# Designing a minibinder against a DUF424 family protein

The target was a DUF424 family protein from Infirmifilum.

Target sequence: MRRIAVKVHTSGQYTLLAMCDEDLLGKEVNHGRVRVKFTEGFFGDNLLDPDSPELDAMLARADSITAFGRTCVERLARTFPSVSEAMIEVGGIPHVQIFKVPFE

Starting binder sequence: DEELEERLIRLIELFMEILQKSGQLEALEGYALESVRARRTDDGEYILRMTFNRNGTRVEFQAVVDSPEIDEDGNVVFSLRELSLQ

Structure prediction before any mutation:
């Protein structure tokens, strides 16, 4: 079973869900002049099954989602079908960043 | 649509703020976000330019977000296609 690390960040009413594959924790990668660190402080130390109802709820509530890793991206593609076309690679790692804008 | 663009800019501002405060943007240590400007391409994508300033020295990030889709809850969902330091 592959697990993912998750953490919700807030600023006022804005929420950002940070998620990455479990095996990325503790690593760093570079993408041009930008360095991405897979820290527990940003991606959390709470590990979830990608099919868990907790993750479903987090995805539904998040205003934006930062995801790294094949397991995370594959999970997101089930909820946001365009993810497979929008996916990029950061230091060889699959990555998706989603922004949700509520539209009345 | 200008309203949708303004909301996207706001979300990206908050995203960058969280990344910066979390230590995820070492290249921006000491910089403050000065502006975010967006333009829409003919293909419906958004190109965003984010200018950060540290005592008169400026750096620019560019983000490209794909054409949006509508999720089950009616939200307009943007996916980031590119993020680069200029």
């Amino acid at each position: 079973m592959r697990r993912i690390a998750v953490k919700v960040h807030t600023s006022g009413q804005y929420t950002l869900l940070a998620m990455c594959d479990e095996d990325l924790l503790g690593k760093e990668v570079n993408h041009g002049r930008v360095r991405v660190k897979f820290t527990e402080g940003f991606f959390g130390d709470n590990l979830l099954d990608p099919d868990s109802p907790e993750l479903d709820a987090m995805l539904a509530r998040a205003d934006s989602i930062t995801a790294f890793g094949r397991t995370c991206v594959e999970r997101l593609a089930r909820t946001f079908p365009s993810v497979s076309e929008a996916m990029i690679e950061v230091g060889g790692i699959p990555h998706v960043q989603i922004f949700k804008v509520p539209f009345e | 649509d200008e309203e949708l663009e303004e909301r996207l800019i706001r979300l990206i501002e908050l995203f960058m703020e969280i990344l910066q405060k979390s230590g995820q943007l070492e290249a921006l240590e000491g910089y403050a976000l000065e502006s975010v400007r967006a333009r829409r391409t003919d293909d419906g994508e958004y190109i965003l330019r984010m200018t950060f300033n540290r005592n008169g020295t400026r750096v620019e990030f560019q983000a490209v977000v794909d054409s949006p889709e509508i999720d089950e809850d009616g939200n307009v969902v943007f996916s980031l296609r590119e993020l680069s330091l200029q």

All structures here were predicted, and every verdict on binding was computed from those models rather than measured.

## The first helix and the fourth strand

The first mutant, with methionine in place of the binder's Phe15 and tyrosine in place of Ile18, was predicted to destabilize the complex greatly. In the starting design, Phe15 lay against the target's Leu16, Gln97 and Phe99, and Ile18 against its His9, Ser11, Tyr14 and Leu16. Losing one ring and adding another may have spoiled this helix's fit, but the mutant could not be placed reliably.

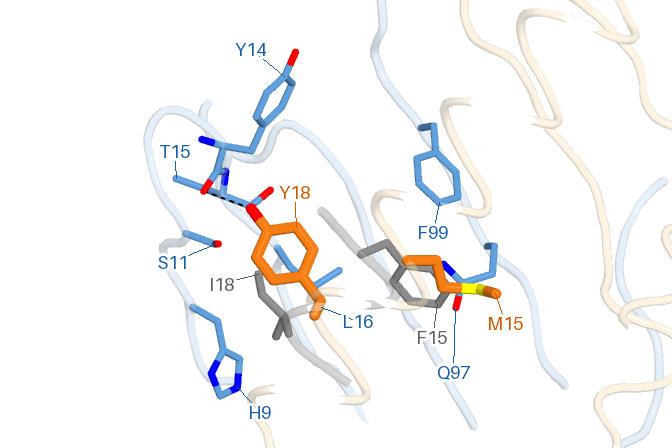
Met15 and Tyr18 near the target's Tyr14, Leu16 and Phe99, with old side chains gray, new ones orange and target residues blue. Only one of the repeated predictions is pictured each time, with dashes for its possible hydrogen bonds; a bond that most other predictions lack is treated as absent in the text.

Aspartate in place of Glu69, with tyrosine in place of Gly74, also brought a large predicted destabilization. Glu69 had hydrogen-bonded to the target's Ser82, while Gly74 grazed its Phe103. A shorter acid might fall short, and a loop glycine can be hard to replace, though no trustworthy pose emerged to check either idea.

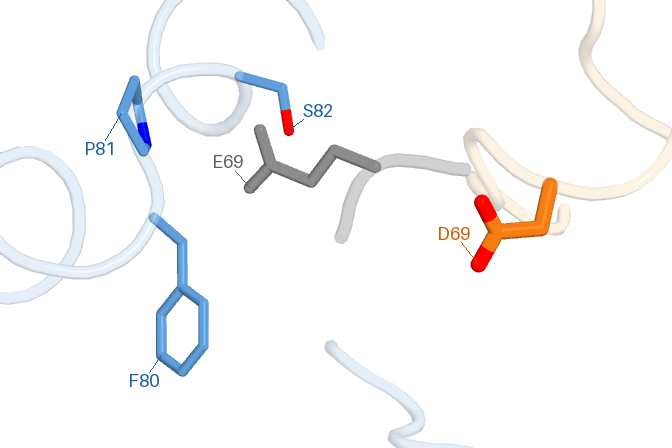
Asp69 in place of Glu69, laid onto the parent's pose near the target's Phe80, Pro81 and Ser82.

Tyrosine in place of Phe78 and phenylalanine in place of Gln86 left predicted stability about the same. Tyr78 kept the backbone pairing with the target's Phe99 and the packing on its Val101, so the extra hydroxyl seemed tolerable. Phe86 gave up a backbone hydrogen bond to the target's Arg33 at no evident cost.

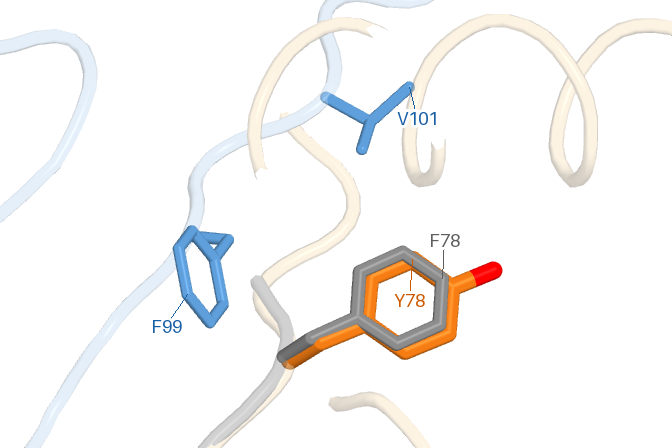
Tyr78 in place of Phe78, beside the target's Phe99 and Val101.

Phenylalanine in place of Leu19 and tyrosine in place of Arg81 were predicted to destabilize the complex severely. Leu19, on the first helix, had rested on the target's Phe42, and Arg81, on the fourth strand, had only brushed its Ala86 and Ile88. Crowding by either ring was possible, but the pose was too uncertain to say. The starting design remained the parent.

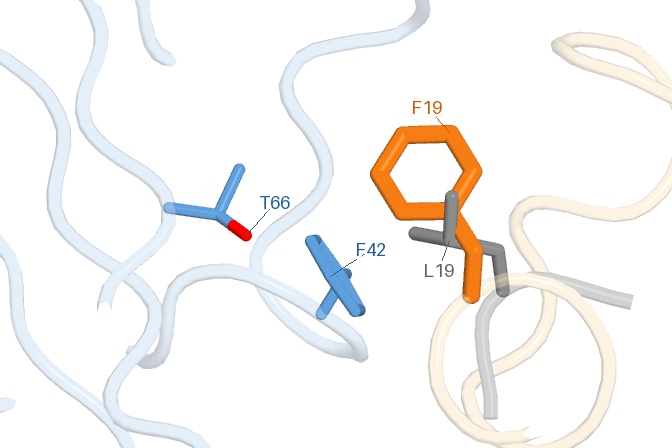
Phe19 in place of Leu19, near the target's Phe42 and Thr66.

## The loop after the helix and its neighbors

Methionine in place of Gln24, with glutamate in place of Ala27, was predicted to stabilize the complex greatly. Gln24 had touched the target's Phe42 and hydrogen-bonded to its Lys37 backbone. Met24 paired backbones with Lys37 and reached among Val36, Phe38, Phe42, Phe43 and Phe68, a greasy cluster suited to a flexible, nonpolar side chain.

Where Ala27 had made no lasting contact, Glu27 packed on the target's Val34 and hydrogen-bonded to its Arg35 backbone, with which the binder's Glu26 now paired too. Better seating of the whole loop may explain the gain, and neither swap could claim it alone. This mutant became the parent.

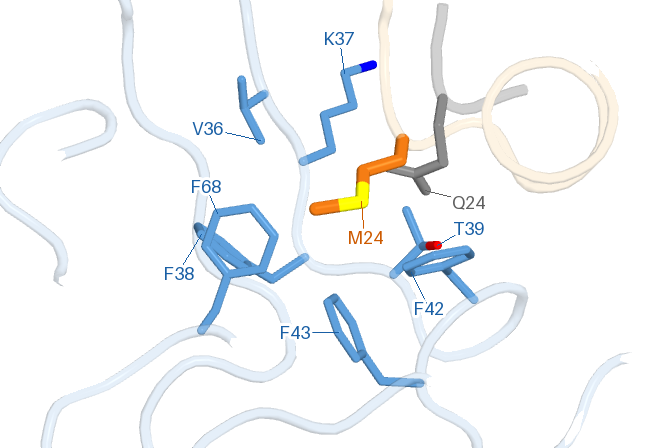
Met24 in place of Gln24, with the target's Val36, Lys37, Phe38, Phe42, Phe43 and Phe68.

Histidine in place of Leu11 and methionine in place of Phe15 were predicted to destabilize the complex. His11 stayed on the target's Tyr14, reached Asp63 and Val101, and made hydrogen bonds with Tyr14 and Lys100, but lost leucine's packing on Phe99. Met15 kept the old ring's partners. The new polar contacts perhaps could not repay thinner hydrophobic cover.

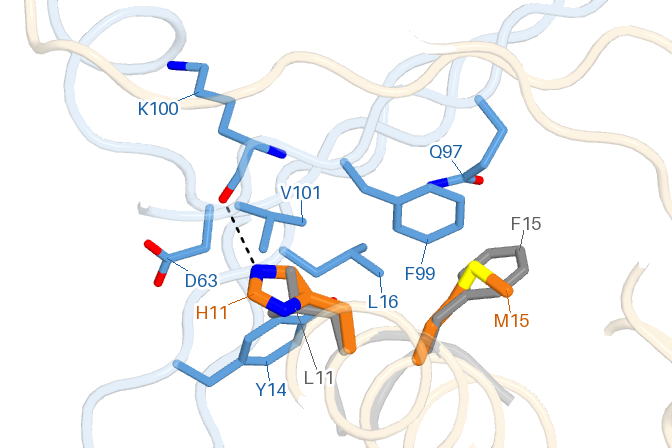
His11 and Met15 in place of Leu11 and Phe15, near the target's Tyr14, Leu16, Phe99 and Lys100.

The next mutant carried phenylalanine in place of Leu8, isoleucine in place of Asn75 and phenylalanine in place of Leu80, and it too was predicted to destabilize the complex. Phe8 still met the target's Phe99, and Ile75 firmed up contact with the target's Phe80 and Lys100. The binder's Phe80, however, traded leucine's packing and backbone pairing with the target's Gln97 for a backbone hydrogen bond to its His31, suggesting a displaced strand.

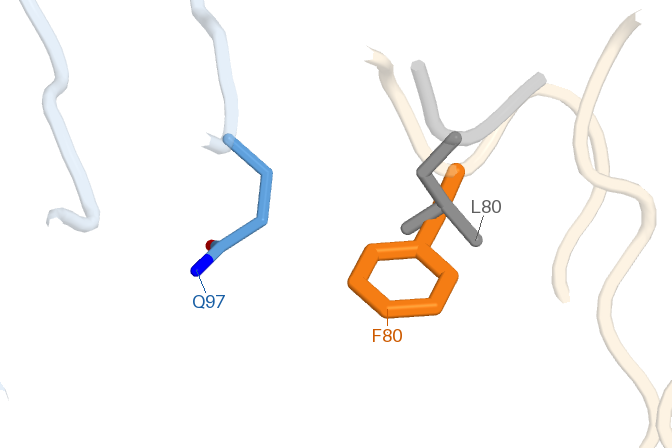
The binder's Phe80 in place of Leu80 near the target's Gln97, with the parent laid onto the new pose.

Tyrosine in place of Glu26 made no real difference to predicted stability. It lost the salt bridge to the target's Lys37, but kept the backbone pairing with Arg35, lay against both residues and added a hydrogen bond to the target's Glu28. A negative charge here appeared dispensable.

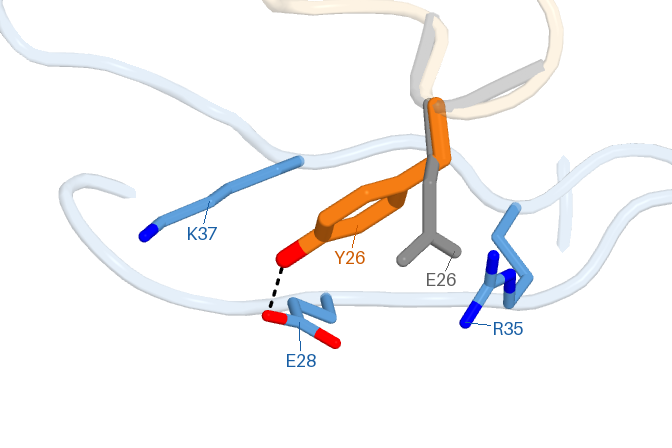
Tyr26 in place of Glu26, with the target's Glu28, Arg35 and Lys37.

A large predicted destabilization came with aspartate in place of Glu26, alanine in place of Gly74 and methionine in place of Leu80. Asp26 held the salt bridge to the target's Lys37 but let go of Arg35. Ala74 gained backbone pairing with the target's Phe103, and Met80 kept its hold on Gln97 while reaching Phe99. These contacts did not explain so large a drop.

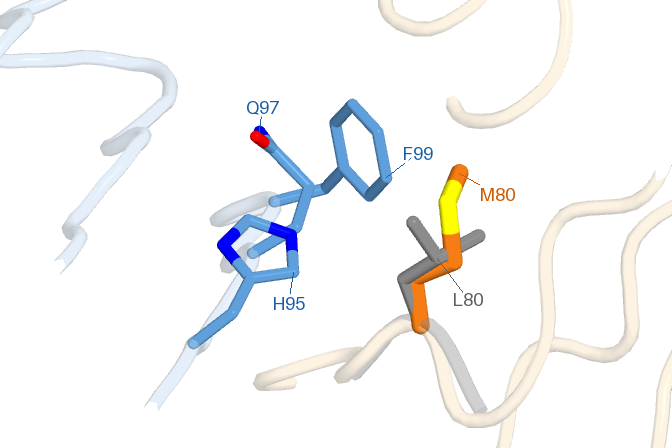
Met80 in place of Leu80, with the target's His95, Gln97 and Phe99.

Aspartate in place of Glu26, this time with methionine in place of Leu83, was predicted to leave stability essentially unchanged. Asp26 again lacked the backbone pairing, though it formed salt bridges with the target's Arg35 and Lys37. Met83, like leucine, only skimmed the target's His31. This shifted suspicion for the previous drop toward Ala74 or Met80.

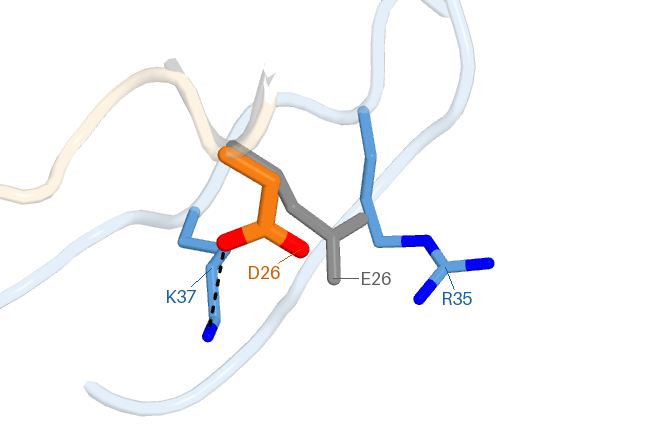
Asp26 in place of Glu26, beside the target's Arg35 and Lys37.

## Along the fourth strand and back to the loop

Lysine in place of Glu45, valine in place of Ser79 and leucine in place of Gln86 were together predicted to stabilize the complex, giving a new parent. Lys45 stayed clear of the target, and Leu86 kept the backbone hydrogen bond to its Arg33. Val79 packed on the target's Ala86, which serine had scarcely reached. Valine suits both strands and small nonpolar neighbors, making it a plausible contributor, though it was never tested alone.

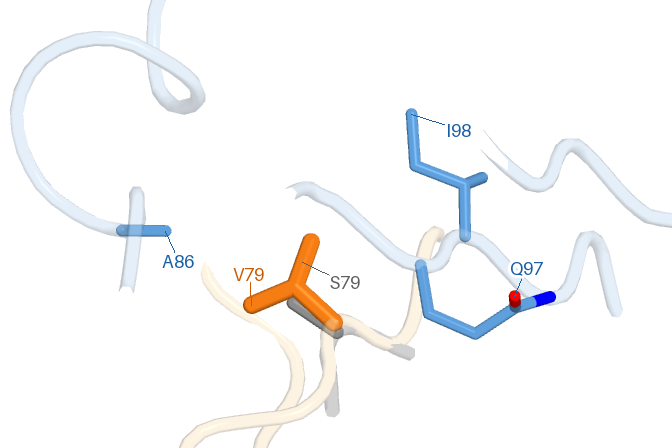
Val79 in place of Ser79, with the target's Ala86, Gln97 and Ile98.

Predicted stability held steady with leucine in place of Val77. The longer side chain kept its contact with the target's Phe80 and extended to Ile98 and Lys100. There seemed to be room here, but little reward for filling it.

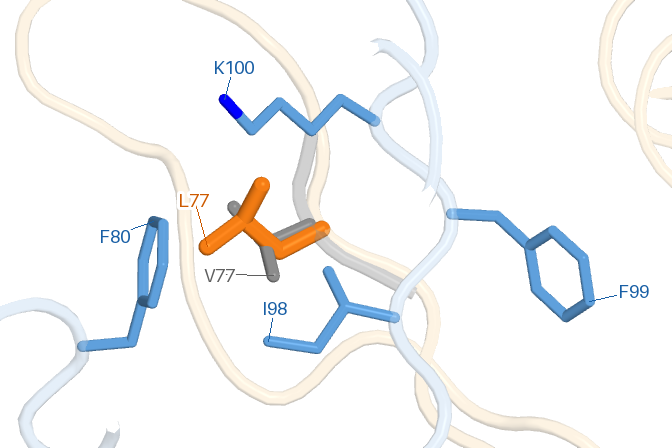
Leu77 in place of Val77, with the target's Phe80, Ile98, Phe99 and Lys100.

Isoleucine in place of Met24 was likewise predicted to be about neutral. Ile24 kept the backbone pairing with the target's Lys37 and the packing on Phe42, yet lost Val36, Phe38, Phe43 and Phe68. Methionine's deep reach was apparently less important than it had looked.

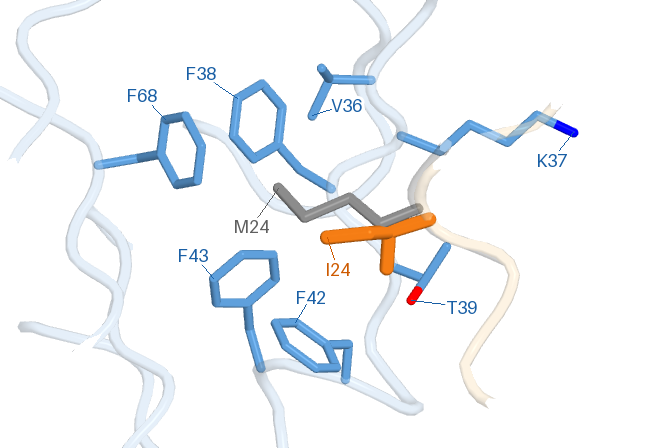
Ile24 in place of Met24, with the target's Val36, Lys37, Phe38, Phe42, Phe43 and Phe68.

Phenylalanine in place of Leu83 was predicted to stabilize the complex on its own, and was carried forward. Leucine had been at the fringe of the target's His31, whereas Phe83 made a backbone hydrogen bond to it. Elsewhere, the binder's Arg7 gained contact with the target's Glu104. The ring showed no packing on the target, so it may have helped indirectly, by positioning the strand.

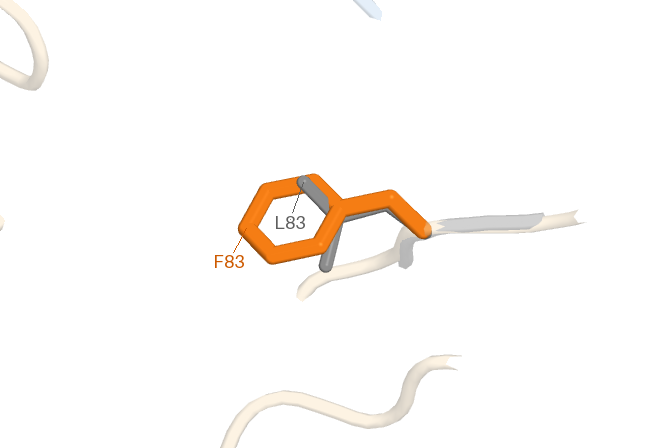
Phe83 in place of Leu83, with no target residue close enough to be drawn.

With methionine in place of Leu14, histidine in place of Met24 and serine in place of Asp71, predicted stability hardly moved. Met14 still lay on the target's Tyr14, and Ser71 lost only glancing contacts. His24 kept the backbone pairing with the target's Lys37 and packed on Phe42, Phe43 and Phe68, again suggesting that methionine was replaceable.

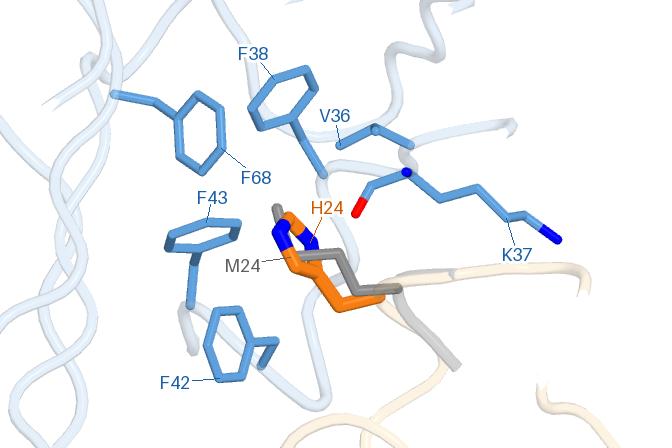
His24 in place of Met24, with the target's Lys37, Phe42, Phe43 and Phe68.

## The helix face and the contacts near Ser82 and Val101 of the target

Isoleucine in place of Leu19, methionine in place of Glu69 and proline in place of Phe78 were predicted to destabilize the complex sharply. Ile19 still touched the target's Phe42. Met69 packed on the target's Ser82 and Ala86, but lost Phe80 and glutamate's hydrogen bonds to Ser82. Pro78 retained its contacts with Phe99 and Val101, although proline lacks a backbone NH and fits strands poorly. Lost hydrogen bonds or a strained strand could each have contributed.

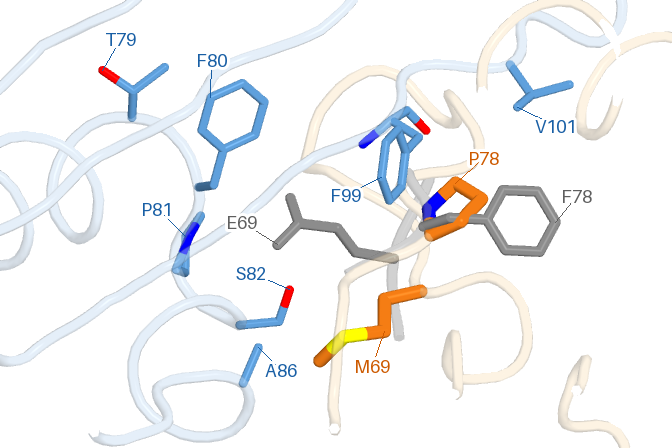
Met69 and Pro78 in place of Glu69 and Phe78, near the target's Phe80, Ser82, Phe99 and Val101.

Tryptophan in place of Phe15 was predicted to destabilize the complex. It packed on the same target residues, Leu16, Gln97 and Phe99, and even added a hydrogen bond to Gln97. Elsewhere the binder made some new contacts, but its Arg7 and Leu8 lost the target's Glu104 and Val101, respectively. The larger ring may have nudged the helix out of position.

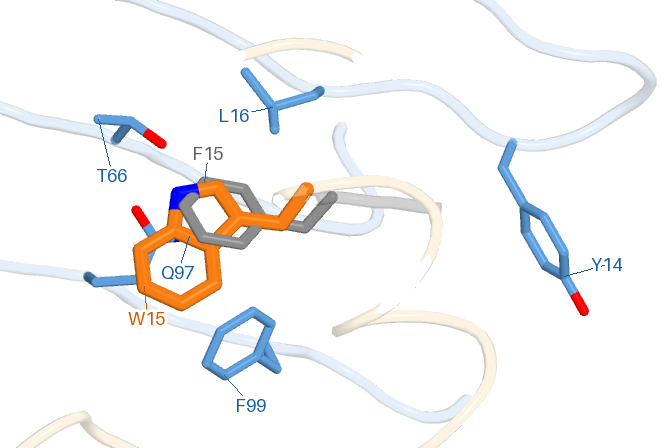
Trp15 in place of Phe15, with the target's Leu16, Gln97 and Phe99.

Tyrosine in place of Ser22, isoleucine in place of Val76 and tryptophan in place of Leu86 produced no clear change in predicted stability. Tyr22 spread from the target's Phe42 to His9 and Gly41, while the binder's Met24 lost its pairing with Lys37 and some packing. Ile76 kept valine's contacts with Val101 and Phe103, and Trp86 lost the backbone hydrogen bond to Arg33. Gains and losses may have canceled, and the parent stayed.

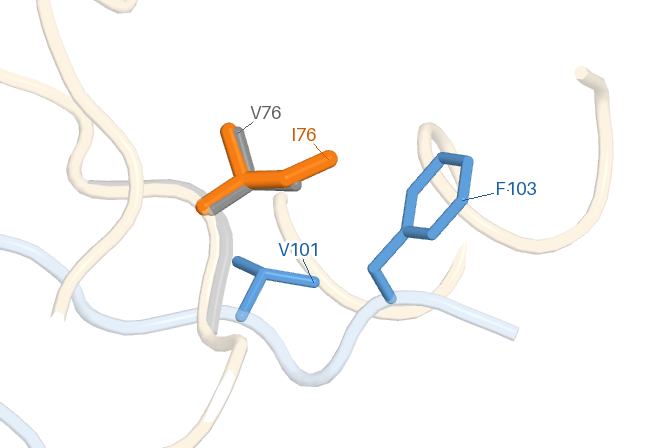
Ile76 in place of Val76, with the target's Val101 and Phe103.

## What this target wants from a binder

The best design carried Met24, Glu27, Lys45, Val79, Phe83 and Leu86, and its confidently modelled complex was predicted to be far more stable than the starting one.

Final binder sequence: DEELEERLIRLIELFMEILQKSGMLEELEGYALESVRARRTDDGKYILRMTFNRNGTRVEFQAVVDSPEIDEDGNVVFVLREFSLL

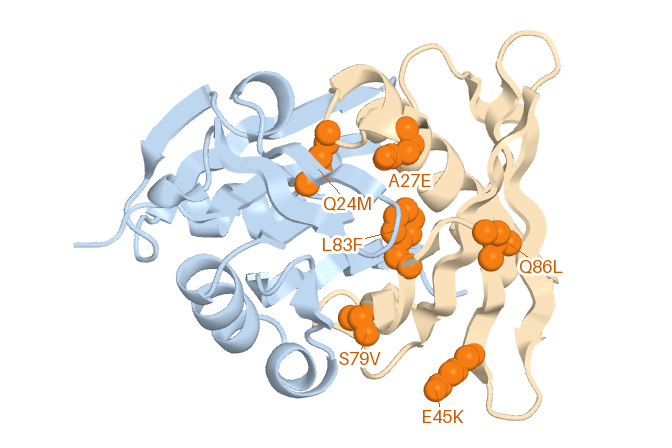
The final complex, with the target pale blue, the binder pale orange and side chains that differ from the start as orange spheres.

The predictions favored a hydrophobic helix face, with the binder's Leu11, Phe15, Ile18 and Leu19 covering the target's Tyr14, Leu16, Phe42 and Phe99. Phenylalanine did best at position 15. They also favored a fourth strand whose positions 76, 78 and 80 paired backbones with the target's Val101, Phe99 and Gln97. That strand suited mid-sized aliphatic residues at 76, 77, 79 and 80, an aromatic at 78 and phenylalanine at 83.

The largest predicted gain came from Met24 and Glu27 together, seating the binder's loop along the target's Val34 to Lys37. Position 24 then accepted other side chains that packed on Phe42, and position 26 needed no charge.

The models argued against tryptophan at binder position 15. More tentatively, since these swaps came in combinations, they disfavored histidine at 11, added rings at 18 and 19, proline at 78, and replacing Glu69, Gly74 or Leu80. Extra contacts alone were a poor guide to predicted stability.